A tryptophan, the only one in the chain, sat on a loop among acidic side chains at the site studied here. The target was a DUF2442 domain-containing protein from Sulfuricurvum sp., or possibly one domain of it, and the binder was a helical miniprotein of 92 residues. The effects described are those a structure prediction model led us to expect, and neither the structures nor the outcomes were measured.

Target sequence: MKLKEAQNISGYKFLFIFENGEKKEANIEPLISQYISKDETNTAHVDEEWGCLEFKNGSVDIEPKTLYTFVKSV

Starting binder: SEEEEAVEEVLSKMTPEMKIFLALVIKRIGLEVFIKFAVKLYREDSEKEVEEILSTVFKKLRSIKYASHGGASKEEIQAKIDELADFIKAVA

In silico complex, binder last:
């Protein structure tokens, strides 16, 4: 499931909108804190080609199926 | 040395998994070509140009990673490696 939109709420907490219209708020610290500090979470954006969440100019990304699976489990 | 610093600057921007896929590309192009690429970026005055080149590298590495995770054929994965190899050679 591809990601359509992502909004950083605070720290590692985001509001996600997926291509199927689902909206989900989730704390993604477990997925990215090894690579992304709280100061860097504002570099988040959605890559339109892959529908992945990326940070720091694309140097860190979360695969769409990984993000969707994680968000559904919380 | 400048070469060591340039290479470290590029590598410092990558996750361990991305470095694994980068290593496959370096194997294809040779370390000398990769060093030239890194030095060219290190010497580039335009921060915007460096960011654009690195963004392209990251997107192409991601393409290799996602193809590999998706079980793409060896031929498809190699074609994606060649695409990034060609890009790096063109920049270097």
């Amino acid at each position: 499931m591809k990601l359509k939109e992502a909004q950083n709420i605070s720290g590692y907490k985001f509001l996600f909108i997926f291509e199927n219209g689902e909206k989900k708020e989730a704390n993604i610290e477990p997925l990215i804190s090894q690579y992304i500090s709280k100061d860097e979470t504002n570099t988040a954006h959605v890559d339109e080609e892959w529908g992945c969440l990326e940070f720091k100019n694309g140097s860190v990304d979360i695969e769409p199926k990984t993000l969707y699976t994680f968000v559904k489990s919380v | 040395s400048e070469e060591e610093e340039a290479v470290e600057e590029v590598l410092s921007k990558m996750t361990p998994e991305m470095k694994i896929f980068l290593a496959l590309v370096i194997k294809r192009i040779g370390l000398e070509v990769f060093i030239k690429f890194a030095v060219k970026l290190y010497r580039e005055d335009s921060e915007k140009e460096v960011e654009e080149i690195l963004s392209t590298v990251f997107k192409k590495l991601r393409s290799i990673k996602y193809a590999s995770h998706g079980g793409a054929s060896k031929e498809e994965i190699q074609a994606k490696i060649d695409e990034l190899a060609d890009f790096i050679k063109a920049v270097a």

The starting binder met the target mainly through helix 4. Its R62 and Y66 lay against the tryptophan, W50, and against the target's C52 and D61. R62 also formed salt bridges with the target's D47 and E54, while the binder's K59 paired with D47 and its K65 with D61. Binder F58 rested on target G58 and S59, and binder E51 and H69 hydrogen-bonded to target N57 and E63, respectively. Away from this helix, the binder's T15 and P16 leaned on target Y35.

Every mutation below was made in the binder. Each step was built on and compared with the reference, meaning the best design up to that point.

The first step, S55V in helix 4, left predicted binding about the same. Serine had only grazed the target's N57, and valine did likewise, so a small nonpolar group seemed to offer nothing more here than a hydroxyl. The starting design remained the reference.

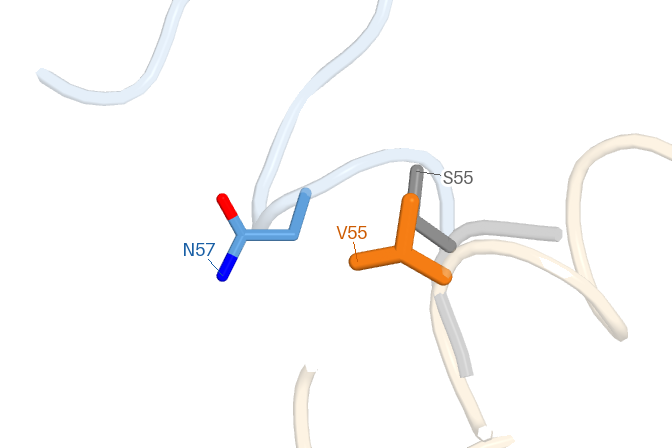
S55V beside target N57, with the old side chain in gray, the new one in orange and target residues in blue. Throughout, dashed lines are the polar contacts of just the one model drawn; some don't hold up in repeat predictions, and the text doesn't count them.

K13Q, in helix 1, made no real difference to predicted binding. Lysine and glutamine both lay at the fringe of the target's S59, and the lost charge had not been part of a salt bridge with the target. Lysine was retained.

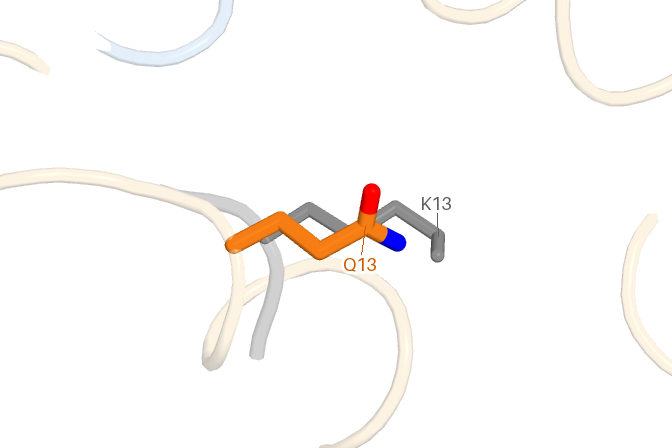
K13Q, with no target residue near enough to be drawn.

With S63E in helix 4, predicted binding was weaker. Glutamate made fuller contact with the target's W50 than serine had, but it brought a negative charge close to target E49. The binder's R62 also lost its contact with W50 and its hydrogen bond to the backbone of target G58. Repulsion and a disturbed neighbor probably outweighed the added contact, and the mutation was dropped.

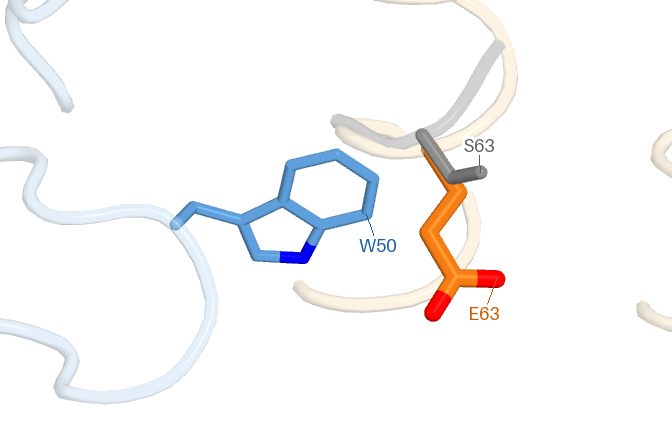
S63E and the target's W50.

S55R made predicted binding much stronger. Arginine settled against the target's N57, which serine had only brushed, and put a positive charge in the neighborhood of target D47 and E54. Further along the helix, binder R62 gained a salt bridge to target D61 and binder S63 closed on W50. A long, basic side chain plausibly suited this acidic surface and helped seat the helix. This design became the reference.

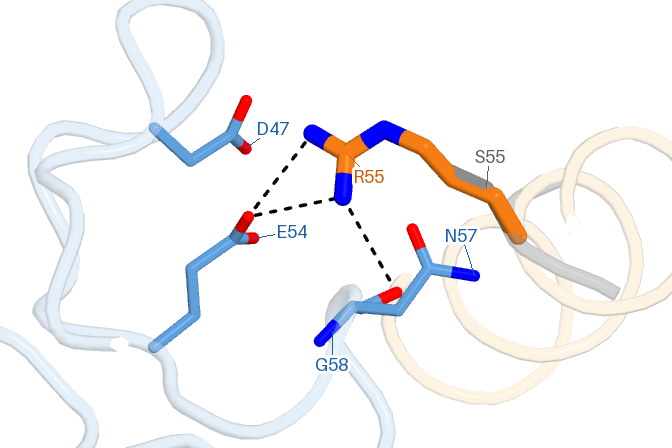
S55R with target D47, E54, N57 and G58.

After R55Q, predicted binding was much weaker. Glutamine still lay against the target's N57 and even hydrogen-bonded to it, but the bridge from binder R62 to target D61 disappeared, as did the contact of binder S63 with W50. Touching N57 was apparently not enough, which pointed to arginine's charge or extra reach. R55 stayed.

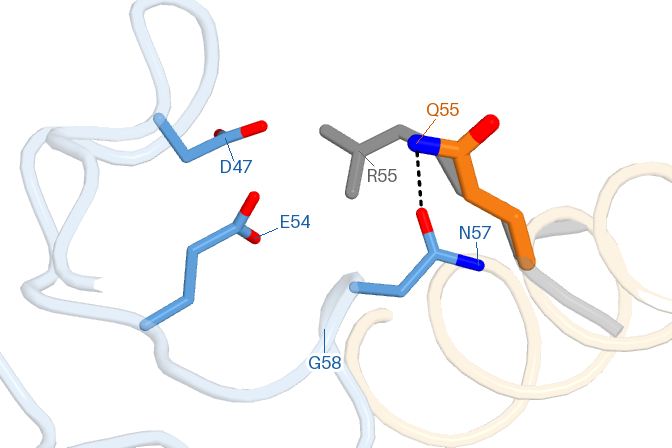
R55Q with target D47, E54, N57 and G58.

R62H, in helix 4, weakened predicted binding greatly. Arginine had bridged to the target's D47, E54 and D61 while lying against W50 and C52. Histidine hydrogen-bonded to E54 and kept the bond to the G58 backbone, but it formed no salt bridges and no longer rested on W50 or C52. Being shorter and mostly uncharged, it probably could not serve the whole acidic cluster. It was discarded.

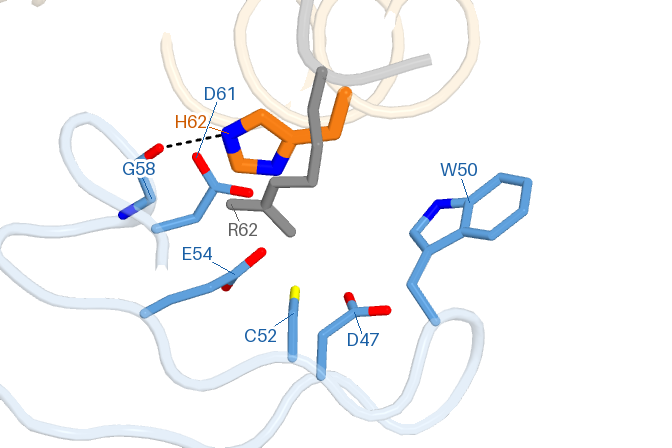
R62H among target D47, W50, C52, E54, G58 and D61.

The next step, R55T, gave much weaker predicted binding. Threonine hardly reached the target's N57, and the same neighboring contacts of binder R62 and S63 were lost as with glutamine. A new salt bridge from binder K59 to target E54 did not make up for the change. Arginine, the only long, positive residue tried at this position, was kept.

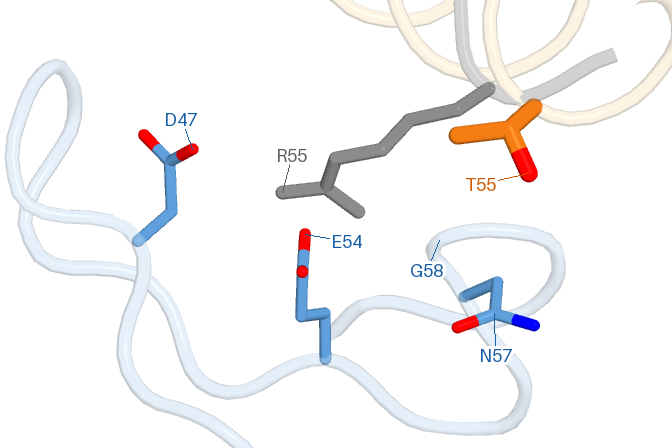
R55T with target D47, E54, N57 and G58.

For H69S, in helix 4, predicted binding came out far weaker. Serine preserved the hydrogen bond to the target's E63, and the only contact lost was between binder S63 and W50. The histidine ring may have helped position the helix, but the contacts did not explain so large an effect. H69 was retained.

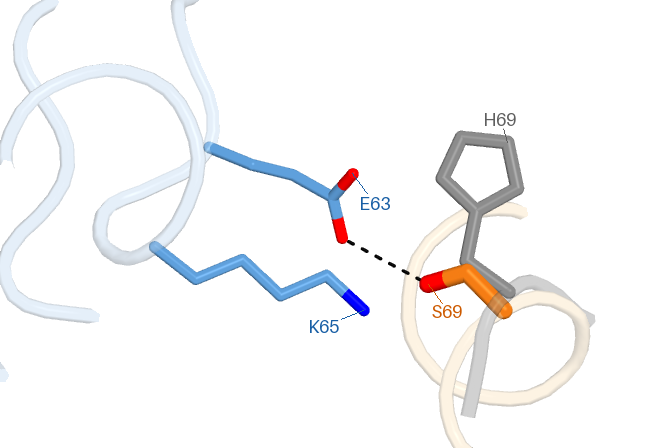
H69S with the target's E63 and K65.

The double mutation M18N/G70D led to stronger predicted binding. In helix 2, methionine had skimmed the target's G58, S59 and D61, whereas asparagine hydrogen-bonded to the S59 backbone. In helix 4, glycine had made no lasting contact, whereas aspartate formed a salt bridge with the target's K65, despite lying near the like charge of target E63. Either new interaction could have helped, and neither mutation was tried alone. Both were carried into the new reference.

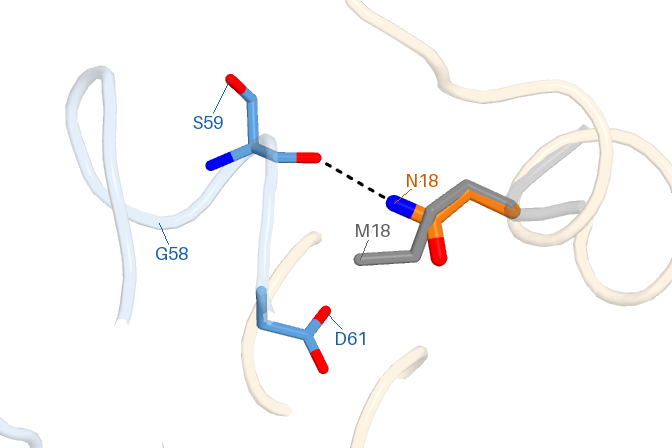
M18N with target G58, S59 and D61.

Predicted binding was essentially unchanged by S63A. Alanine touched the target's W50 more lightly than serine, at no evident cost. Together with the glutamate result, this suggested that the position tolerated a small, neutral residue better than a longer, acidic one. Serine remained.

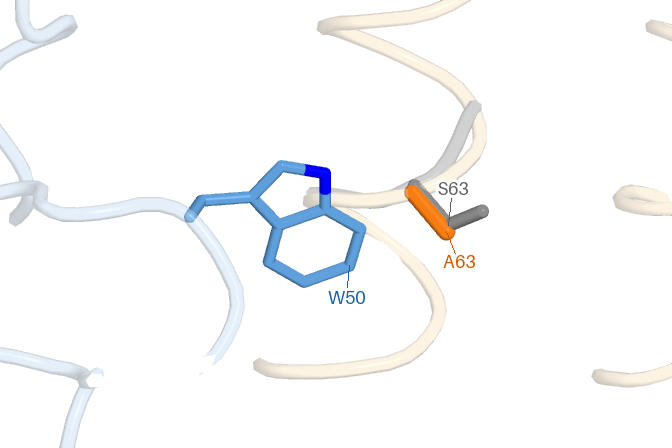
S63A and the target's W50.

F58M/R62Q, both in helix 4, left predicted binding much weaker. Methionine covered the target's G58 and S59 as phenylalanine had. Glutamine stayed against W50 and D61 and hydrogen-bonded to E54, but gave up all of arginine's salt bridges and its bond to the target's G58 backbone. The hydrogen bonds from binder N18 to target S59 and from binder E51 to target N57 also went. The lost charge was a likely contributor, though this step could not separate the two mutations. Neither was kept.

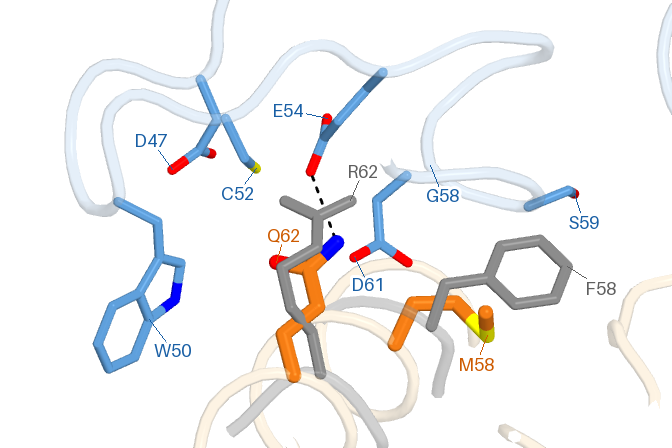
F58M/R62Q with target D47, W50, C52, E54, G58, S59 and D61.

V33T, in helix 3, had no appreciable effect on predicted binding. Neither valine nor the similarly shaped threonine made steady contact with the target, and the reference stood.

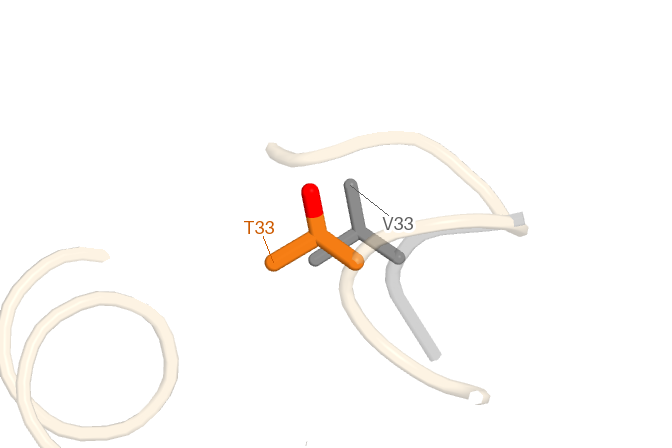
V33T, with no target residue within drawing range.

With F58P, predicted binding became far weaker. The phenylalanine ring had lain across the target's G58 and S59, while proline only grazed G58. Binder N18 and E51 again lost their hydrogen bonds to target S59 and N57. Proline removed a broad nonpolar face and, lacking a backbone NH, may also have distorted helix 4. Phenylalanine stayed.

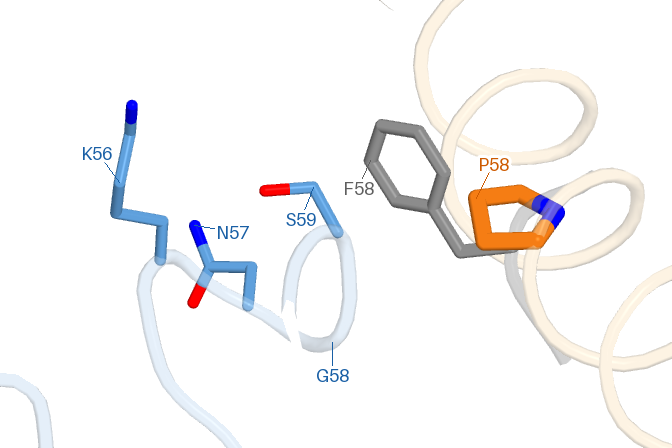
F58P with target K56, N57, G58 and S59.

K65R, in helix 4 of the binder, strengthened predicted binding. Both lysine and arginine formed a salt bridge with the target's D61, so the contacts alone did not account for the gain. Arginine's flat guanidinium group can engage both oxygens of a carboxylate, and it may have made a better version of the same pairing. This design became the reference.

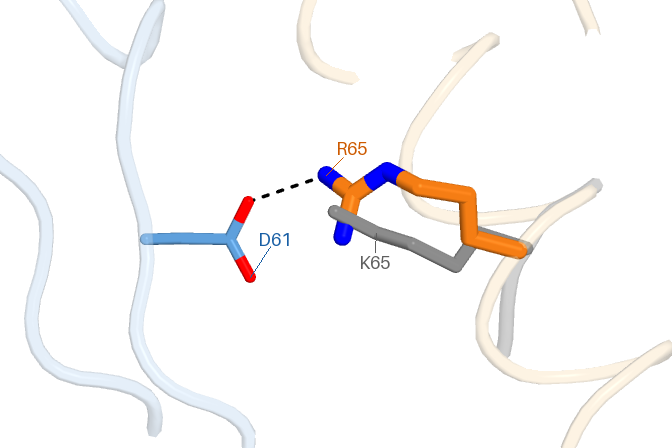
Binder K65R and the target's D61.

R62Q on its own gave weaker predicted binding. Glutamine still touched the target's W50 and D61, but the salt bridges to D47, E54 and D61 were gone, along with the C52 contact and the bond to the G58 backbone. Binder K59 traded a bridge to target E49 for one to E54. As with histidine, a polar side chain seemed unable to replace arginine's charge and reach, so R62 was kept. The loss was smaller than for F58M/R62Q, which hinted at a cost from methionine, although the reference had changed in between.

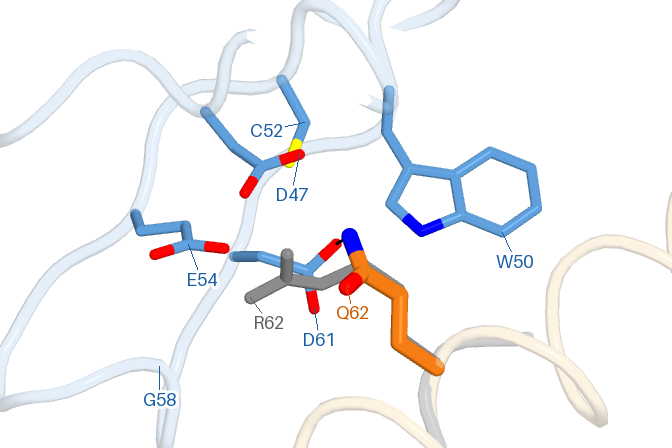
R62Q among target D47, W50, C52, E54, G58 and D61.

Predicted binding was much weaker after F58R. Arginine kept contact with the target's S59 but no longer covered G58, and binder E51 lost its backbone hydrogen bond with target N57. Binder R55, which in this reference bridged to target D47 and E54, lost those pairings too. A flat ring probably fitted over the target's glycine better than a flexible, charged chain, and F58 was retained.

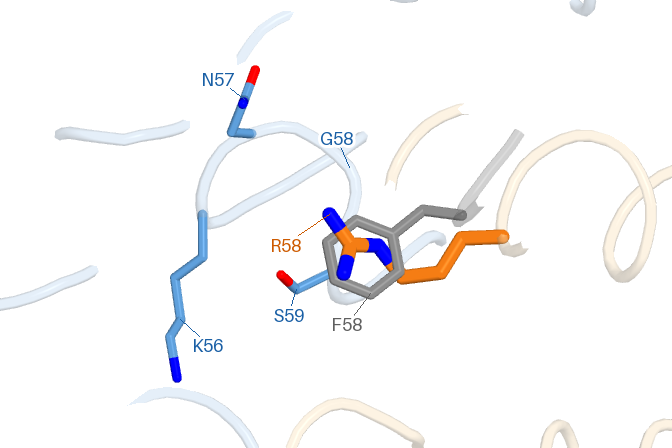
F58R with target K56, N57, G58 and S59.

E51Q, in helix 4, left predicted binding about level with the reference. Glutamine preserved the backbone hydrogen bond with the target's N57 and added a further bond to that residue. The negative charge therefore looked dispensable, but the extra bond brought no clear benefit, and the mutation was not adopted.

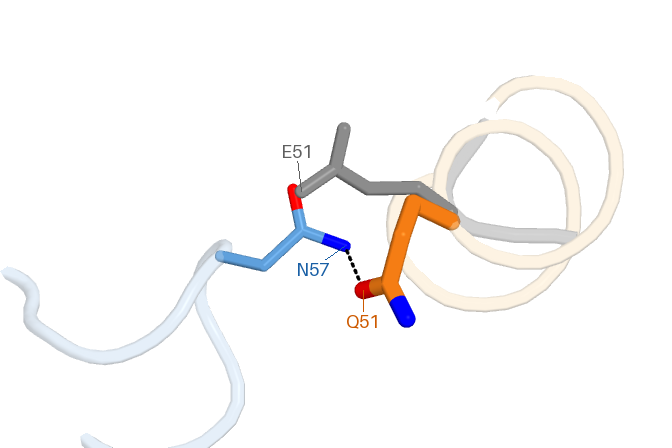
E51Q and the target's N57.

The best design overall was thus M18N/S55R/K65R/G70D. Its predicted binding was much stronger than that of the starting binder, and its interface was modelled with confidence.

Final binder: SEEEEAVEEVLSKMTPENKIFLALVIKRIGLEVFIKFAVKLYREDSEKEVEEILRTVFKKLRSIRYASHDGASKEEIQAKIDELADFIKAVA

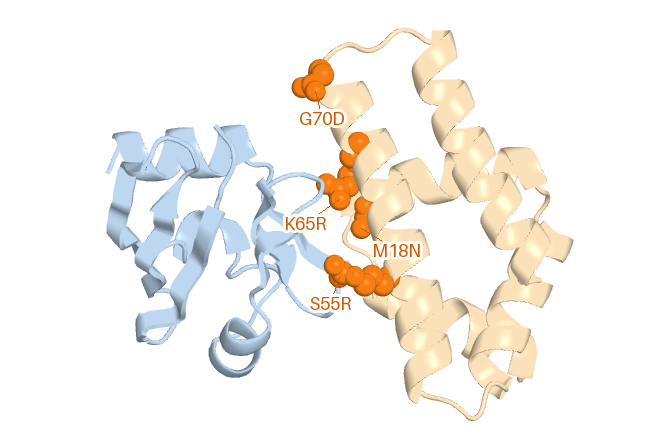
The final complex, with the target in pale blue, the binder in pale orange and the side chains that differ from the start as orange spheres.

The predictions favored a helix that presented long, basic side chains to the target's acids. Arginine at binder position 62 reached D47, E54 and D61 while lying against W50 and C52. Arginine at 55 paired with D47 and E54 in the final model and hydrogen-bonded to the N57 backbone. At 65, arginine was preferred to lysine as a partner for D61. Binder K59 added bridges to D47 and E49, though it was never varied.

Rings were favored between and beyond these charges: phenylalanine at binder position 58, over the target's G58 and S59, and histidine at 69, beside target E63. Binder Y66, against W50 and target P64, and binder P16, against Y35, were also part of the final interface but went untested. Position 63 did well with a small, neutral residue, and 51 accepted glutamate or glutamine. Asparagine at 18 and aspartate at 70 were supported only as a pair, and of their new interactions only the bridge from D70 to the target's K65 persisted in the final model.

The predictions argued against neutral replacements for the arginines at binder positions 55 and 62, an acid at 63 near the target's E49, serine at 69, and proline or arginine at 58. Even on this acidic target, positive charge was favored only where it could reach a carboxylate without displacing a well-fitted ring.